# Tuning a nanobody against a GNAT acetyltransferase

The target is an acetyltransferase (GNAT) family protein from Actinomycetes.

Target sequence: MNGPYEDERTRAGAESDAGTDPGTERGARSRLEVCPPLGDAALNTLFAAAWPGHEPTDFGARLRHSLLWVAAFRGEELTGFVNVVGDGGVHAFVLDTTVHPSARRRGLGVRLVRRAADEARRAGARWLHVDYEPHLTGFYERCGFAPTAAGLRRLG

Starting nanobody, numbered sequentially rather than by an antibody scheme: EVQLVESGGGLVQAGGSLRLSCAASGFTVSNYPMYWYRQAPGKEREWVAAILVLGVTGYADSVKGRFTISRDNSKNTVYLQMNSLKPEDTAVYYCNVELRLLGKPYGNYWGQGTQVTVSS

Backbone model:
């Protein structure tokens, strides 16, 4: 994750779960796990399904720098993922919120981000940050974020 | 040379406790996510616990509240404290890390495992 962060932010945003009723899909609700091992194949499969133009990525290299992650599974299938980065201080940052198209509109994205927020708090963070396209405001407000002024600078 | 050596396994009655150790050499445990896995006879190897670089931990649902992963950076060692053991915890327990060392192939490294047997 890097480079075109603005574009990735849009994809990492809540497109995956906007407008989904809280609760469950009848029959097959995804379960959440904190920091399970995740292989590149599973993550690249999820991201390729969720994000047009996704290119194969070395997620193993990225996850070594994470504060934590939360994954969602339906059986053995990875259906959702959220990454949290931080330096061990009081600030942490949500990246890469991703829900498989087959699991969207069922509240999974909100569940992922809220679980990530709880775990970041347990890890010592007091402020959780996210950056997103404006159409995702409702989604992130449902995840507990309040809007504030922020800046993005393109570096490349 | 990367090496992981598990110890601390044994035979224990249901409800008992064991502490497993994973002594690492050839890399620094606090620089990488470290994992415990287990494999029961005739079953697939399954993830048990993780400890990440900054100390956040994660657990499989089947062991939450009973098992605790930790590390001692001064001894370059990762631990798994297993409490309230059940017969279904019977397995060989493996320590795992994924590394890219300078001059070495990218890969997953495993210890030889330590047997835990929980009798009813």
């Amino acid at each position: 994750m890097n480079g075109p962060y603005e574009d990735e932010r849009t994809r990492a945003g809540a497109e995956s779960d906007a407008g989904t009723d809280p609760g469950t899909e009848r029959g097959a609700r995804s379960r959440l796990e904190v920091c399970p091992p995740l292989g590149d194949a599973a993550l690249n499969t999820l991201f390729a399904a969720a994000w047009p133009g996704h290119e194969p990525t070395d997620f193993g290299a990225r996850l070594r720098h994470s504060l934590l992650w939360v994954a969602a599974f339906r059986g053995e299938e990875l259906t959702g993922f959220v990454n949290v980065v931080g330096d061990g201080g009081v600030h942490a940052f949500v990246l890469d919120t991703t829900v498989h198209p087959s699991a969207r509109r069922r509240g999974l994205g909100v569940r992922l981000v809220r679980r990530a927020a709880d775990e970041a708090r347990r890890a010592g963070a007091r402020w959780l940050h996210v950056d997103y396209e404006p159409h995702l405001t409702g989604f992130y407000e449902r995840c507990g974020f309040a809007p504030t002024a922020a800046g993005l600078r393109r570096l490349g | 040379e990367v090496q992981l050596v598990e110890s601390g396994g044994g035979l224990v009655q249901a409800g008992g406790s064991l502490r497993l150790s994973c002594a690492a050499s050839g890399f620094t445990v606090s620089n990488y996510p470290m994992y415990w896995y287990r494999q029961a006879p005739g079953k697939e190897r399954e993830w048990v616990a993780a400890i990440l670089v900054l100390g956040v931990t994660g657990y499989a649902d089947s062991v939450k509240g009973r098992f605790t992963i930790s590390r001692d950076n001064s001894k370059n060692t990762v631990y798994l404290q297993m409490n309230s053991l059940k017969p279904e915890d019977t397995a060989v327990y493996y320590c795992n890390v994924e590394l890219r060392l300078l001059g070495k192939p990218y890969g997953n490294y495993w210890g030889q495992g330590t047997q835990v047997t929980v009798s009813s």

Every structure and binding effect here is a computational prediction, not an experimental measurement.

## 1. Y106R

Tyr106, in the binder's CDR3 loop, has no lasting contact with the target. Benchmarked against the starting design, the Y106R mutant ranks higher for predicted binding.

Arg106 forms a salt bridge with the target's Asp58. The likely benefit is that a long, positive side chain pairs with a loop carboxylate that tyrosine leaves alone. The replacement is carried forward.

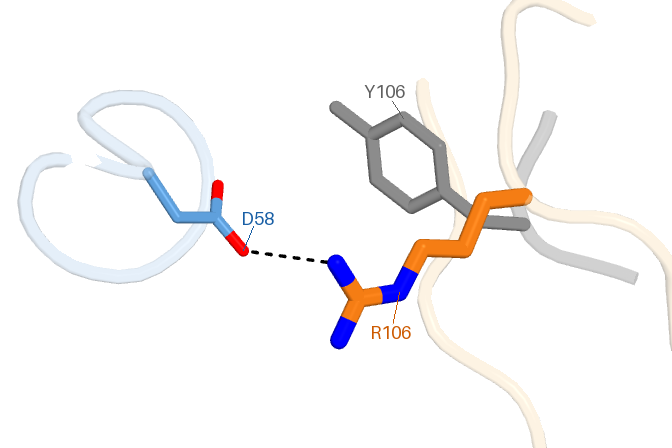
Y106R beside target Asp58, with the old side chain in gray, the new one in orange and the target in blue. Here and below, any dashes link polar atoms that lie close in one sampled model; some don't hold up in repeat predictions, and the text doesn't count them.

## 2. L54R

The binder's Leu54, in CDR2, rests against target Leu67 and Asp87. After L54R, predicted binding is reduced relative to the best design so far.

Arg54 still touches Leu67 and hydrogen-bonds to the backbone of target Gly86, while binder Val53 gains contact with target Arg64. No salt bridge to Asp87 appears, however, and the packing against it is lost. Leucine's fit seems worth more than the new hydrogen bond, so Leu54 stays.

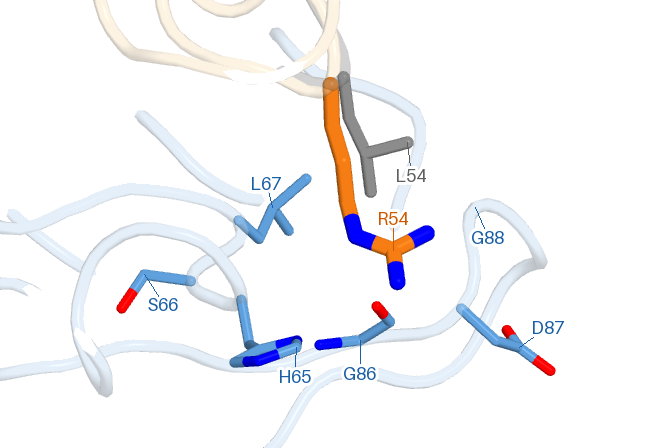
L54R among target residues including Leu67, Gly86 and Asp87.

## 3. Y32M/V56I/R100K

In the binder, CDR1's Tyr32 lies against target Arg64, and CDR2's Val56 against target Leu67 and Leu68. CDR3's Arg100 makes a salt bridge with target Asp58 and touches nearby Gly60. Together, the Y32M/V56I/R100K replacements are predicted to strongly disfavor binding.

No reliable bound arrangement emerges, so contacts cannot identify the cause. Isoleucine might crowd the target's strand leucines, but any of the replacements could contribute. The mutant is dropped.

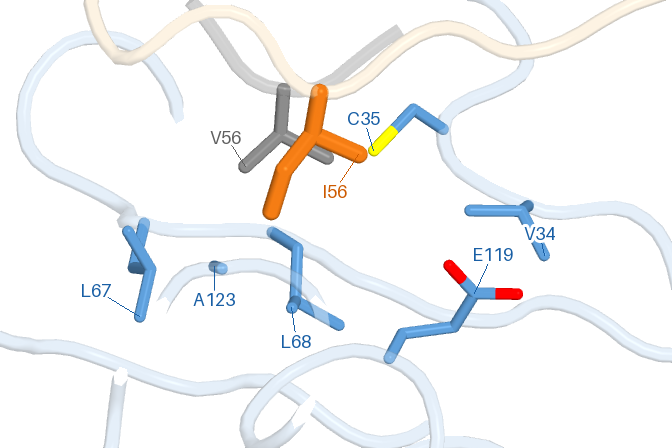
V56I with target residues including Val34, Cys35, Leu67 and Leu68.

## 4. L52N

Leu52, in the binder's CDR2, nestles against target Cys35 and Trp69. When L52N is modeled, the complex is greatly destabilized compared with the best design so far.

The mutant cannot be placed on the target with confidence. Asparagine is close to leucine in size, which points to polarity as the problem: an amide gives up favorable interactions with water and gets little back from a largely nonpolar patch. Leu52 is kept.

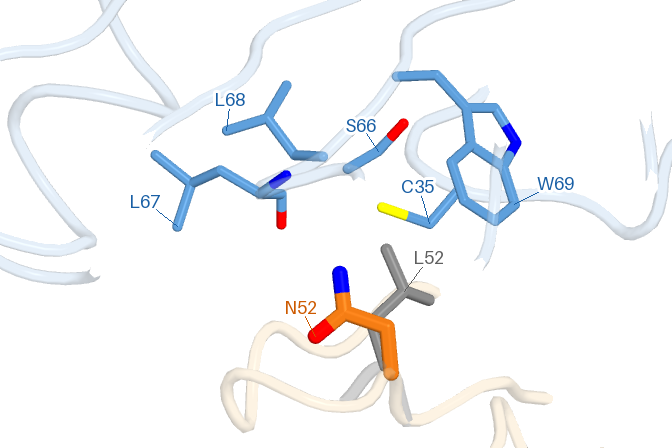
L52N laid onto the earlier design's pose, near target Cys35, Leu67, Leu68 and Trp69.

## 5. Y32L/A50I/T57Q

Binder Tyr32 leans on target Arg64, while CDR2's Ala50 and Thr57 only graze target Cys35 and Val34, respectively. After Y32L/A50I/T57Q, the binder is expected to hold the target far more loosely than the best design so far does.

There is no trustworthy complex to inspect. The larger side chains at 50 and 57 may lack room, since a light contact need not mean an empty pocket, but neither is tested alone. None of these replacements is kept.

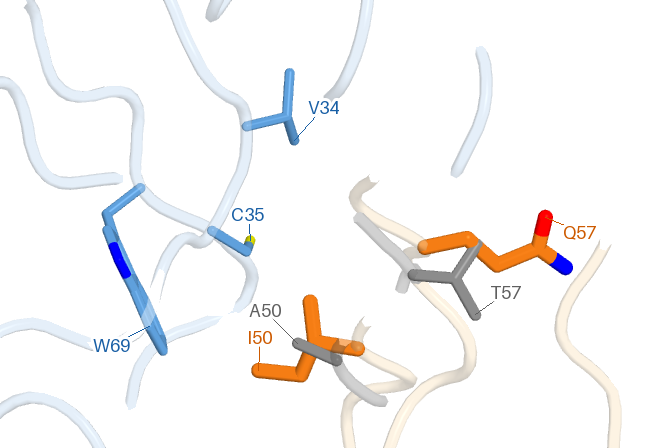
A50I and T57Q with target Val34, Cys35 and Trp69.

## 6. P33V

The binder's Pro33, in CDR1, sits against target Arg64. In summary, P33V is a setback for predicted binding.

Val33 loses that contact and merely brushes target Trp69. Proline's ring restricts the backbone, so it may both shape CDR1 and provide a compact surface that branched valine cannot match. Pro33 remains.

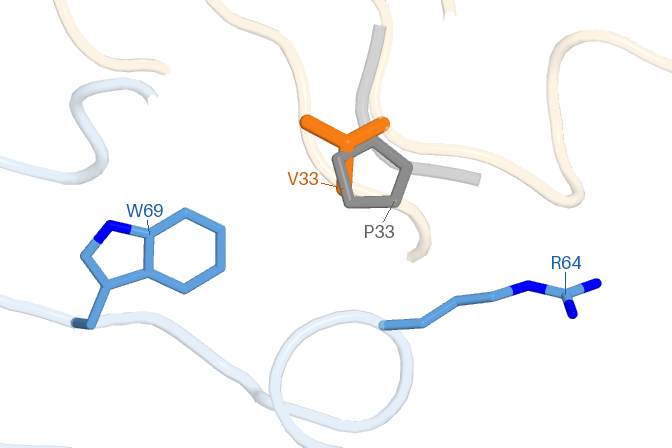
P33V with target Arg64 and Trp69.

## 7. R100K

Binder Arg100 touches target Gly60 and shares its salt-bridge partner, target Asp58, with binder Arg106. Benchmarked against the best design so far, R100K on its own ranks higher for predicted binding.

Lys100 makes no persistent target contact, but Arg106 now settles against Gly60 and Ala61 in a target helix. The arginines may have been competing for one site, and withdrawing one lets the other fit better. R100K is carried forward, and suspicion in mutant 3 shifts toward Y32M, V56I or the combination.

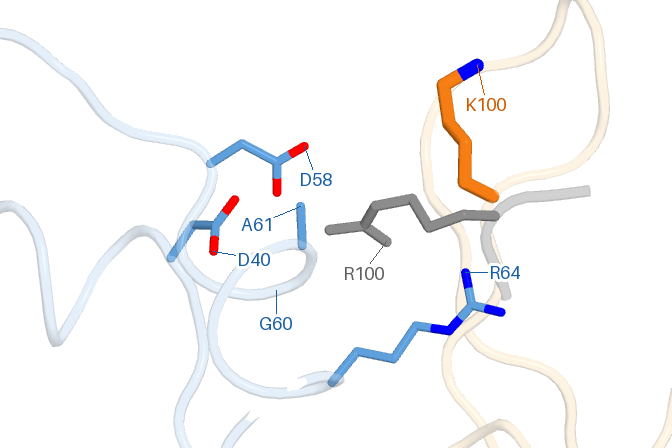
R100K with target residues including Asp58, Gly60 and Ala61.

## 8. Y35A/G58A/R106Y

The binder's Tyr35, in CDR1, lies against target Pro37, and its Gly58, in CDR2, skims target Val34 and Cys35. Its Arg106 engages target Asp58, Gly60 and Ala61. After Y35A/G58A/R106Y, computed binding is sharply reduced.

The binder finds no convincing placement. Restoring Tyr106 removes a helpful charge, and Ala35 lacks the ring that meets Pro37. Both plausibly hurt, though their effects cannot be separated from that of the added methyl group at 58. The best design so far stands.

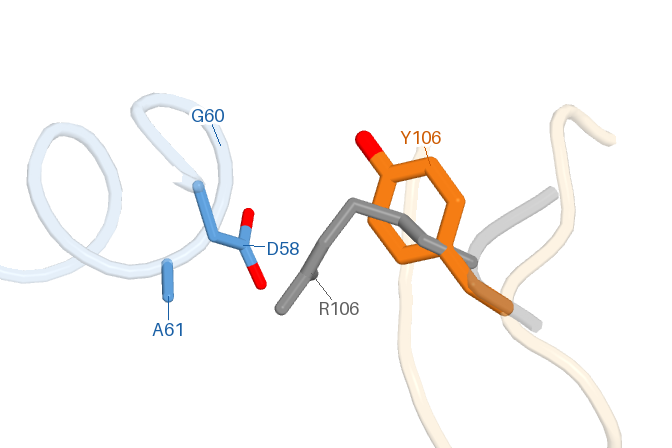
R106Y laid onto the earlier design's pose, with target Asp58, Gly60 and Ala61.

## 9. Y32L/Y35W/L54F

Binder Tyr32 contacts target Arg64, binder Tyr35 meets target Pro37, and binder Leu54 touches target Leu67 and Asp87. Within this binding region, Y32L/Y35W/L54F is predicted to disfavor binding.

Leu32 keeps the Arg64 contact, Trp35 adds target Pro36 and Trp69, and Phe54 adds target Gly88. Binder Arg106 gains a salt bridge with target Asp40 but leaves Ala61. Meanwhile, binder Asn31 loses its backbone hydrogen bond to Arg64, and framework Trp47 parts from target Glu33. The larger rings may gain local contact by shifting the rest of the interface. The mutant is set aside.

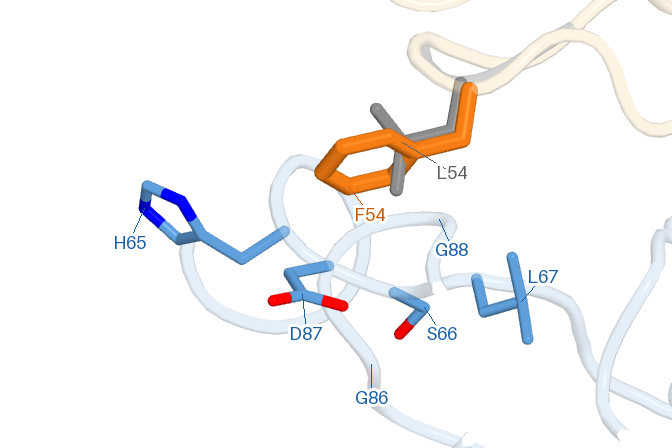
L54F with target residues including Leu67, Asp87 and Gly88.

## 10. L54T

This replacement puts a smaller, polar residue at binder Leu54, which touches target Leu67 and Asp87. When L54T is modeled, the complex is strongly destabilized.

Thr54 stays against Leu67 and hydrogen-bonds to its backbone, but no longer reaches Asp87. Binder Arg106 also loses target Ala61. As with L54R, a new hydrogen bond apparently fails to make up for leucine's nonpolar fit. Leu54 is retained.

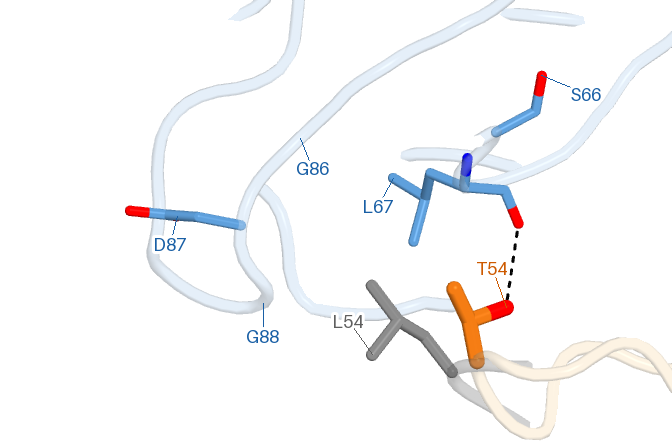
L54T with target residues including Leu67, Gly86 and Asp87.

## 11. Y32N

The binder's aromatic Tyr32 rests on Arg64, in a target helix. After Y32N, the binder is predicted to hold on about as tightly as the best design so far does.

Asn32 hydrogen-bonds to Arg64, seemingly an even trade for tyrosine's packing. Arginine offers both a broad surface and hydrogen-bond donors, so quite different partners can suit it. With no clear gain, Tyr32 stays.

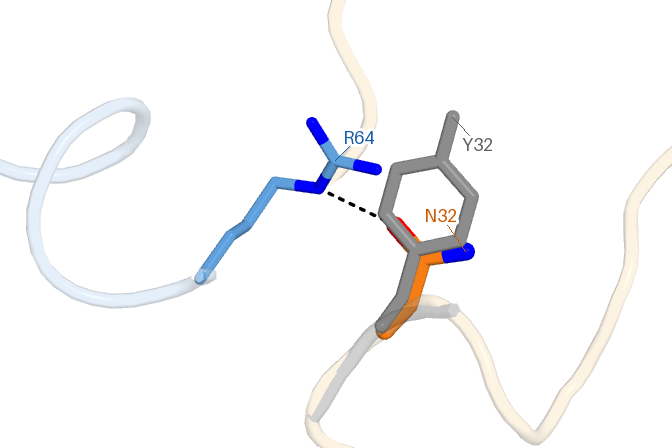
Y32N beside target Arg64.

## 12. Y35W/L52Y/L54Y

Binder Tyr35 meets target Pro37. In CDR2, Leu52 now touches target Cys35, Leu68 and Trp69, while Leu54 touches target Leu67 and Asp87. The prediction for Y35W/L52Y/L54Y is a major setback.

The complex has no dependable structure. Rigid tyrosine rings may be too bulky where the leucines fit, and tryptophan adds further volume, but the blame cannot be assigned to one position. The mutant is discarded.

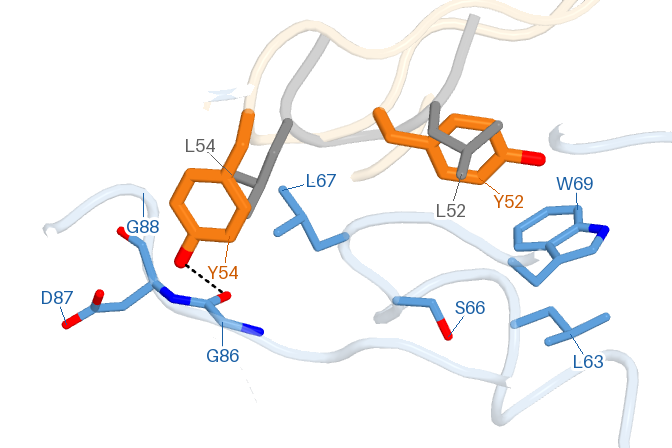
L52Y and L54Y with target residues including Leu67, Trp69 and Asp87.

## 13. Y32D/L52N/Y59F

Binder Tyr32 contacts target Arg64, and binder Leu52 covers target Cys35, Leu68 and Trp69. CDR2's Tyr59 just grazes target Val34. Against the best design so far, Y32D/L52N/Y59F ranks far lower for predicted binding.

Asp32 forms a salt bridge with Arg64, and Phe59 still grazes Val34. Asn52 keeps Trp69 and hydrogen-bonds to the backbone of target Leu67, but gives up Cys35 and Leu68. Although binder Val56 picks up Cys35, the binder's Trp47, Leu54 and Arg106 lose target Cys35, Asp87 and Ala61, respectively. L52N is the likeliest cause, given its large effect alone. Nothing is carried forward.

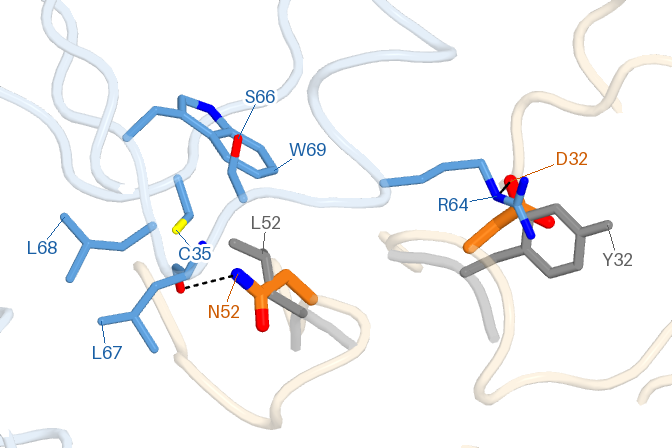
L52N and Y32D with target residues including Cys35, Arg64, Leu67 and Trp69.

## 14. Y35M

Binder Tyr35 lies against Pro37 in a target loop. After Y35M, predicted binding falls far below that of the best design so far.

No well-defined binding position is found. Aromatic faces pair well with proline rings, and flexible methionine, though hydrophobic, probably cannot supply the same flat surface. Tyr35 is kept.

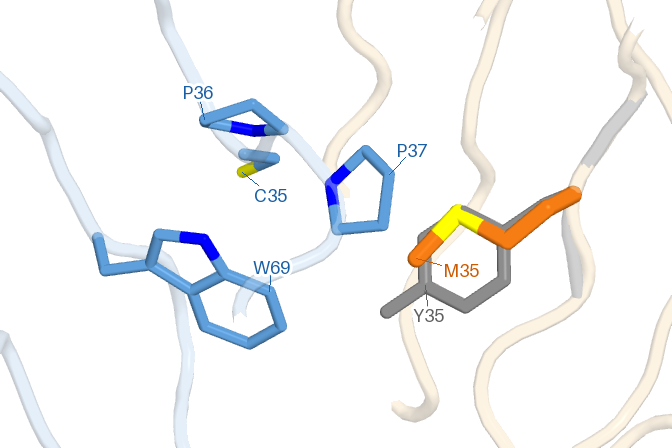
Y35M laid onto the earlier design's pose, with target Cys35, Pro36, Pro37 and Trp69.

## 15. Y32E/V53P/L102P

Binder Tyr32 rests on target Arg64, CDR2's Val53 only brushes that residue, and CDR3's Leu102 has no regular target partner. Together, the Y32E/V53P/L102P replacements are predicted to favor binding.

Glu32 makes a salt bridge with Arg64, while Pro53 still only brushes it and Pro102 stays unengaged. Charge pairing could help, as could prolines that stiffen the loops and lower the cost of ordering them. No replacement is isolated here, and all three are carried forward.

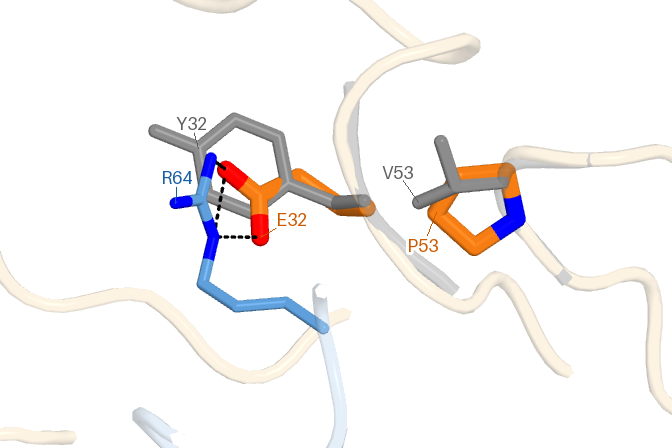
Y32E and V53P beside target Arg64.

## 16. N31S/E32Y/G107Q

In the binder's CDR1, Asn31 makes a backbone hydrogen bond to target Arg64, and Glu32 pairs with its charge. CDR3's Gly107 has no lasting target contact. When N31S/E32Y/G107Q is modeled, the complex is about as stable as with the best design so far.

Ser31 preserves the hydrogen bond, as suits a backbone interaction. Tyr32 lies against Arg64 again, and Gln107 finds no partner. Losing the salt bridge at so little cost suggests that the prolines contribute to the previous gain, although Ser31 or Gln107 could be compensating. The mutant is not adopted.

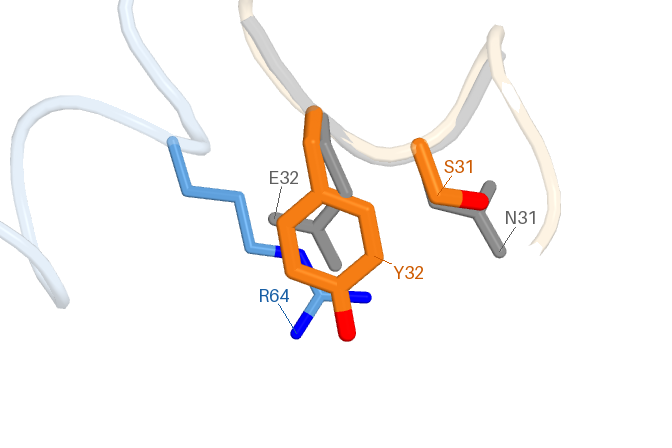
E32Y and N31S beside target Arg64.

## 17. Y59L

The binder's Tyr59 makes only glancing contact with target Val34. After Y59L, the binder is expected to hold on about as tightly as the best design so far does.

Leu59 touches Val34 just as lightly, suggesting that the ring adds little. Framework Glu44 comes near the like-charged target Glu76, with no evident net penalty. Tyr59 stays.

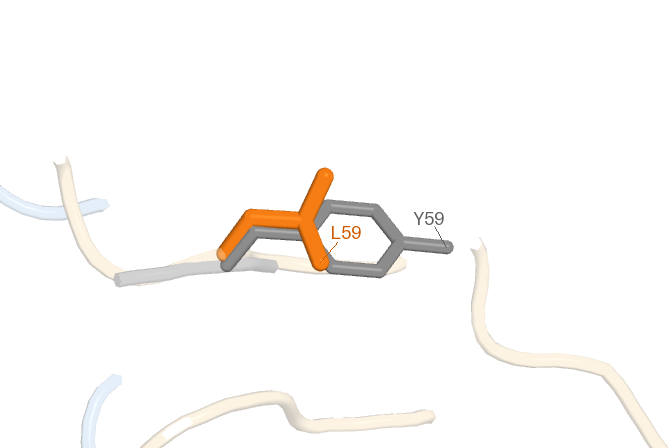
Y59L, with no target residue close enough to be drawn.

## The final design

The best design overall is mutant 15, which carries Y32E/V53P/R100K/L102P/Y106R relative to the start. Its predicted binding is far better than the starting nanobody's, and its interface is modeled with confidence.

Final sequence: EVQLVESGGGLVQAGGSLRLSCAASGFTVSNEPMYWYRQAPGKEREWVAAILPLGVTGYADSVKGRFTISRDNSKNTVYLQMNSLKPEDTAVYYCNVELKLPGKPRGNYWGQGTQVTVSS

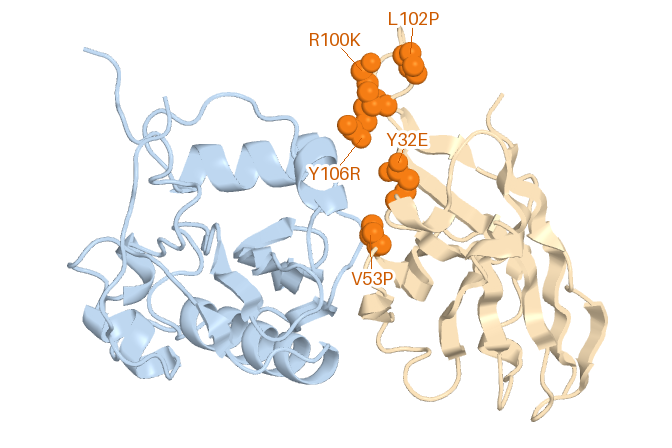
The whole final complex, with the target in pale blue, the binder in pale orange and the side chains that differ from the start as orange spheres.

## What this target wants from a binder

The predictions favor aromatic side chains against the target's proline-containing loop. Binder Tyr35, Tyr37 and Trp47 gather around target Pro37, and small Ala50 sits against target Cys35. Of these, only Tyr35 is tested alone, and methionine is a poor substitute.

They also favor medium-sized aliphatic residues in CDR2: Leu52 against target Cys35 and Trp69, Leu54 against target Leu67 and Asp87, and Val56 against target Leu67 and Leu68.

Around that core, the preferred binder has Arg106 engaging target Asp58, Gly60 and Ala61, with lysine rather than another arginine at 100. Beside target Arg64, binder Pro33 is worth keeping, while position 32 accepts glutamate, tyrosine or asparagine. Prolines at binder positions 53 and 102 may help through loop shape.

The predictions argue against polar or charged replacements for Leu52 and Leu54, even those that add a hydrogen bond, against removing the ring at 35, and against enlarging several core side chains at once. They favor preserving the snug nonpolar core and tuning the loops around it.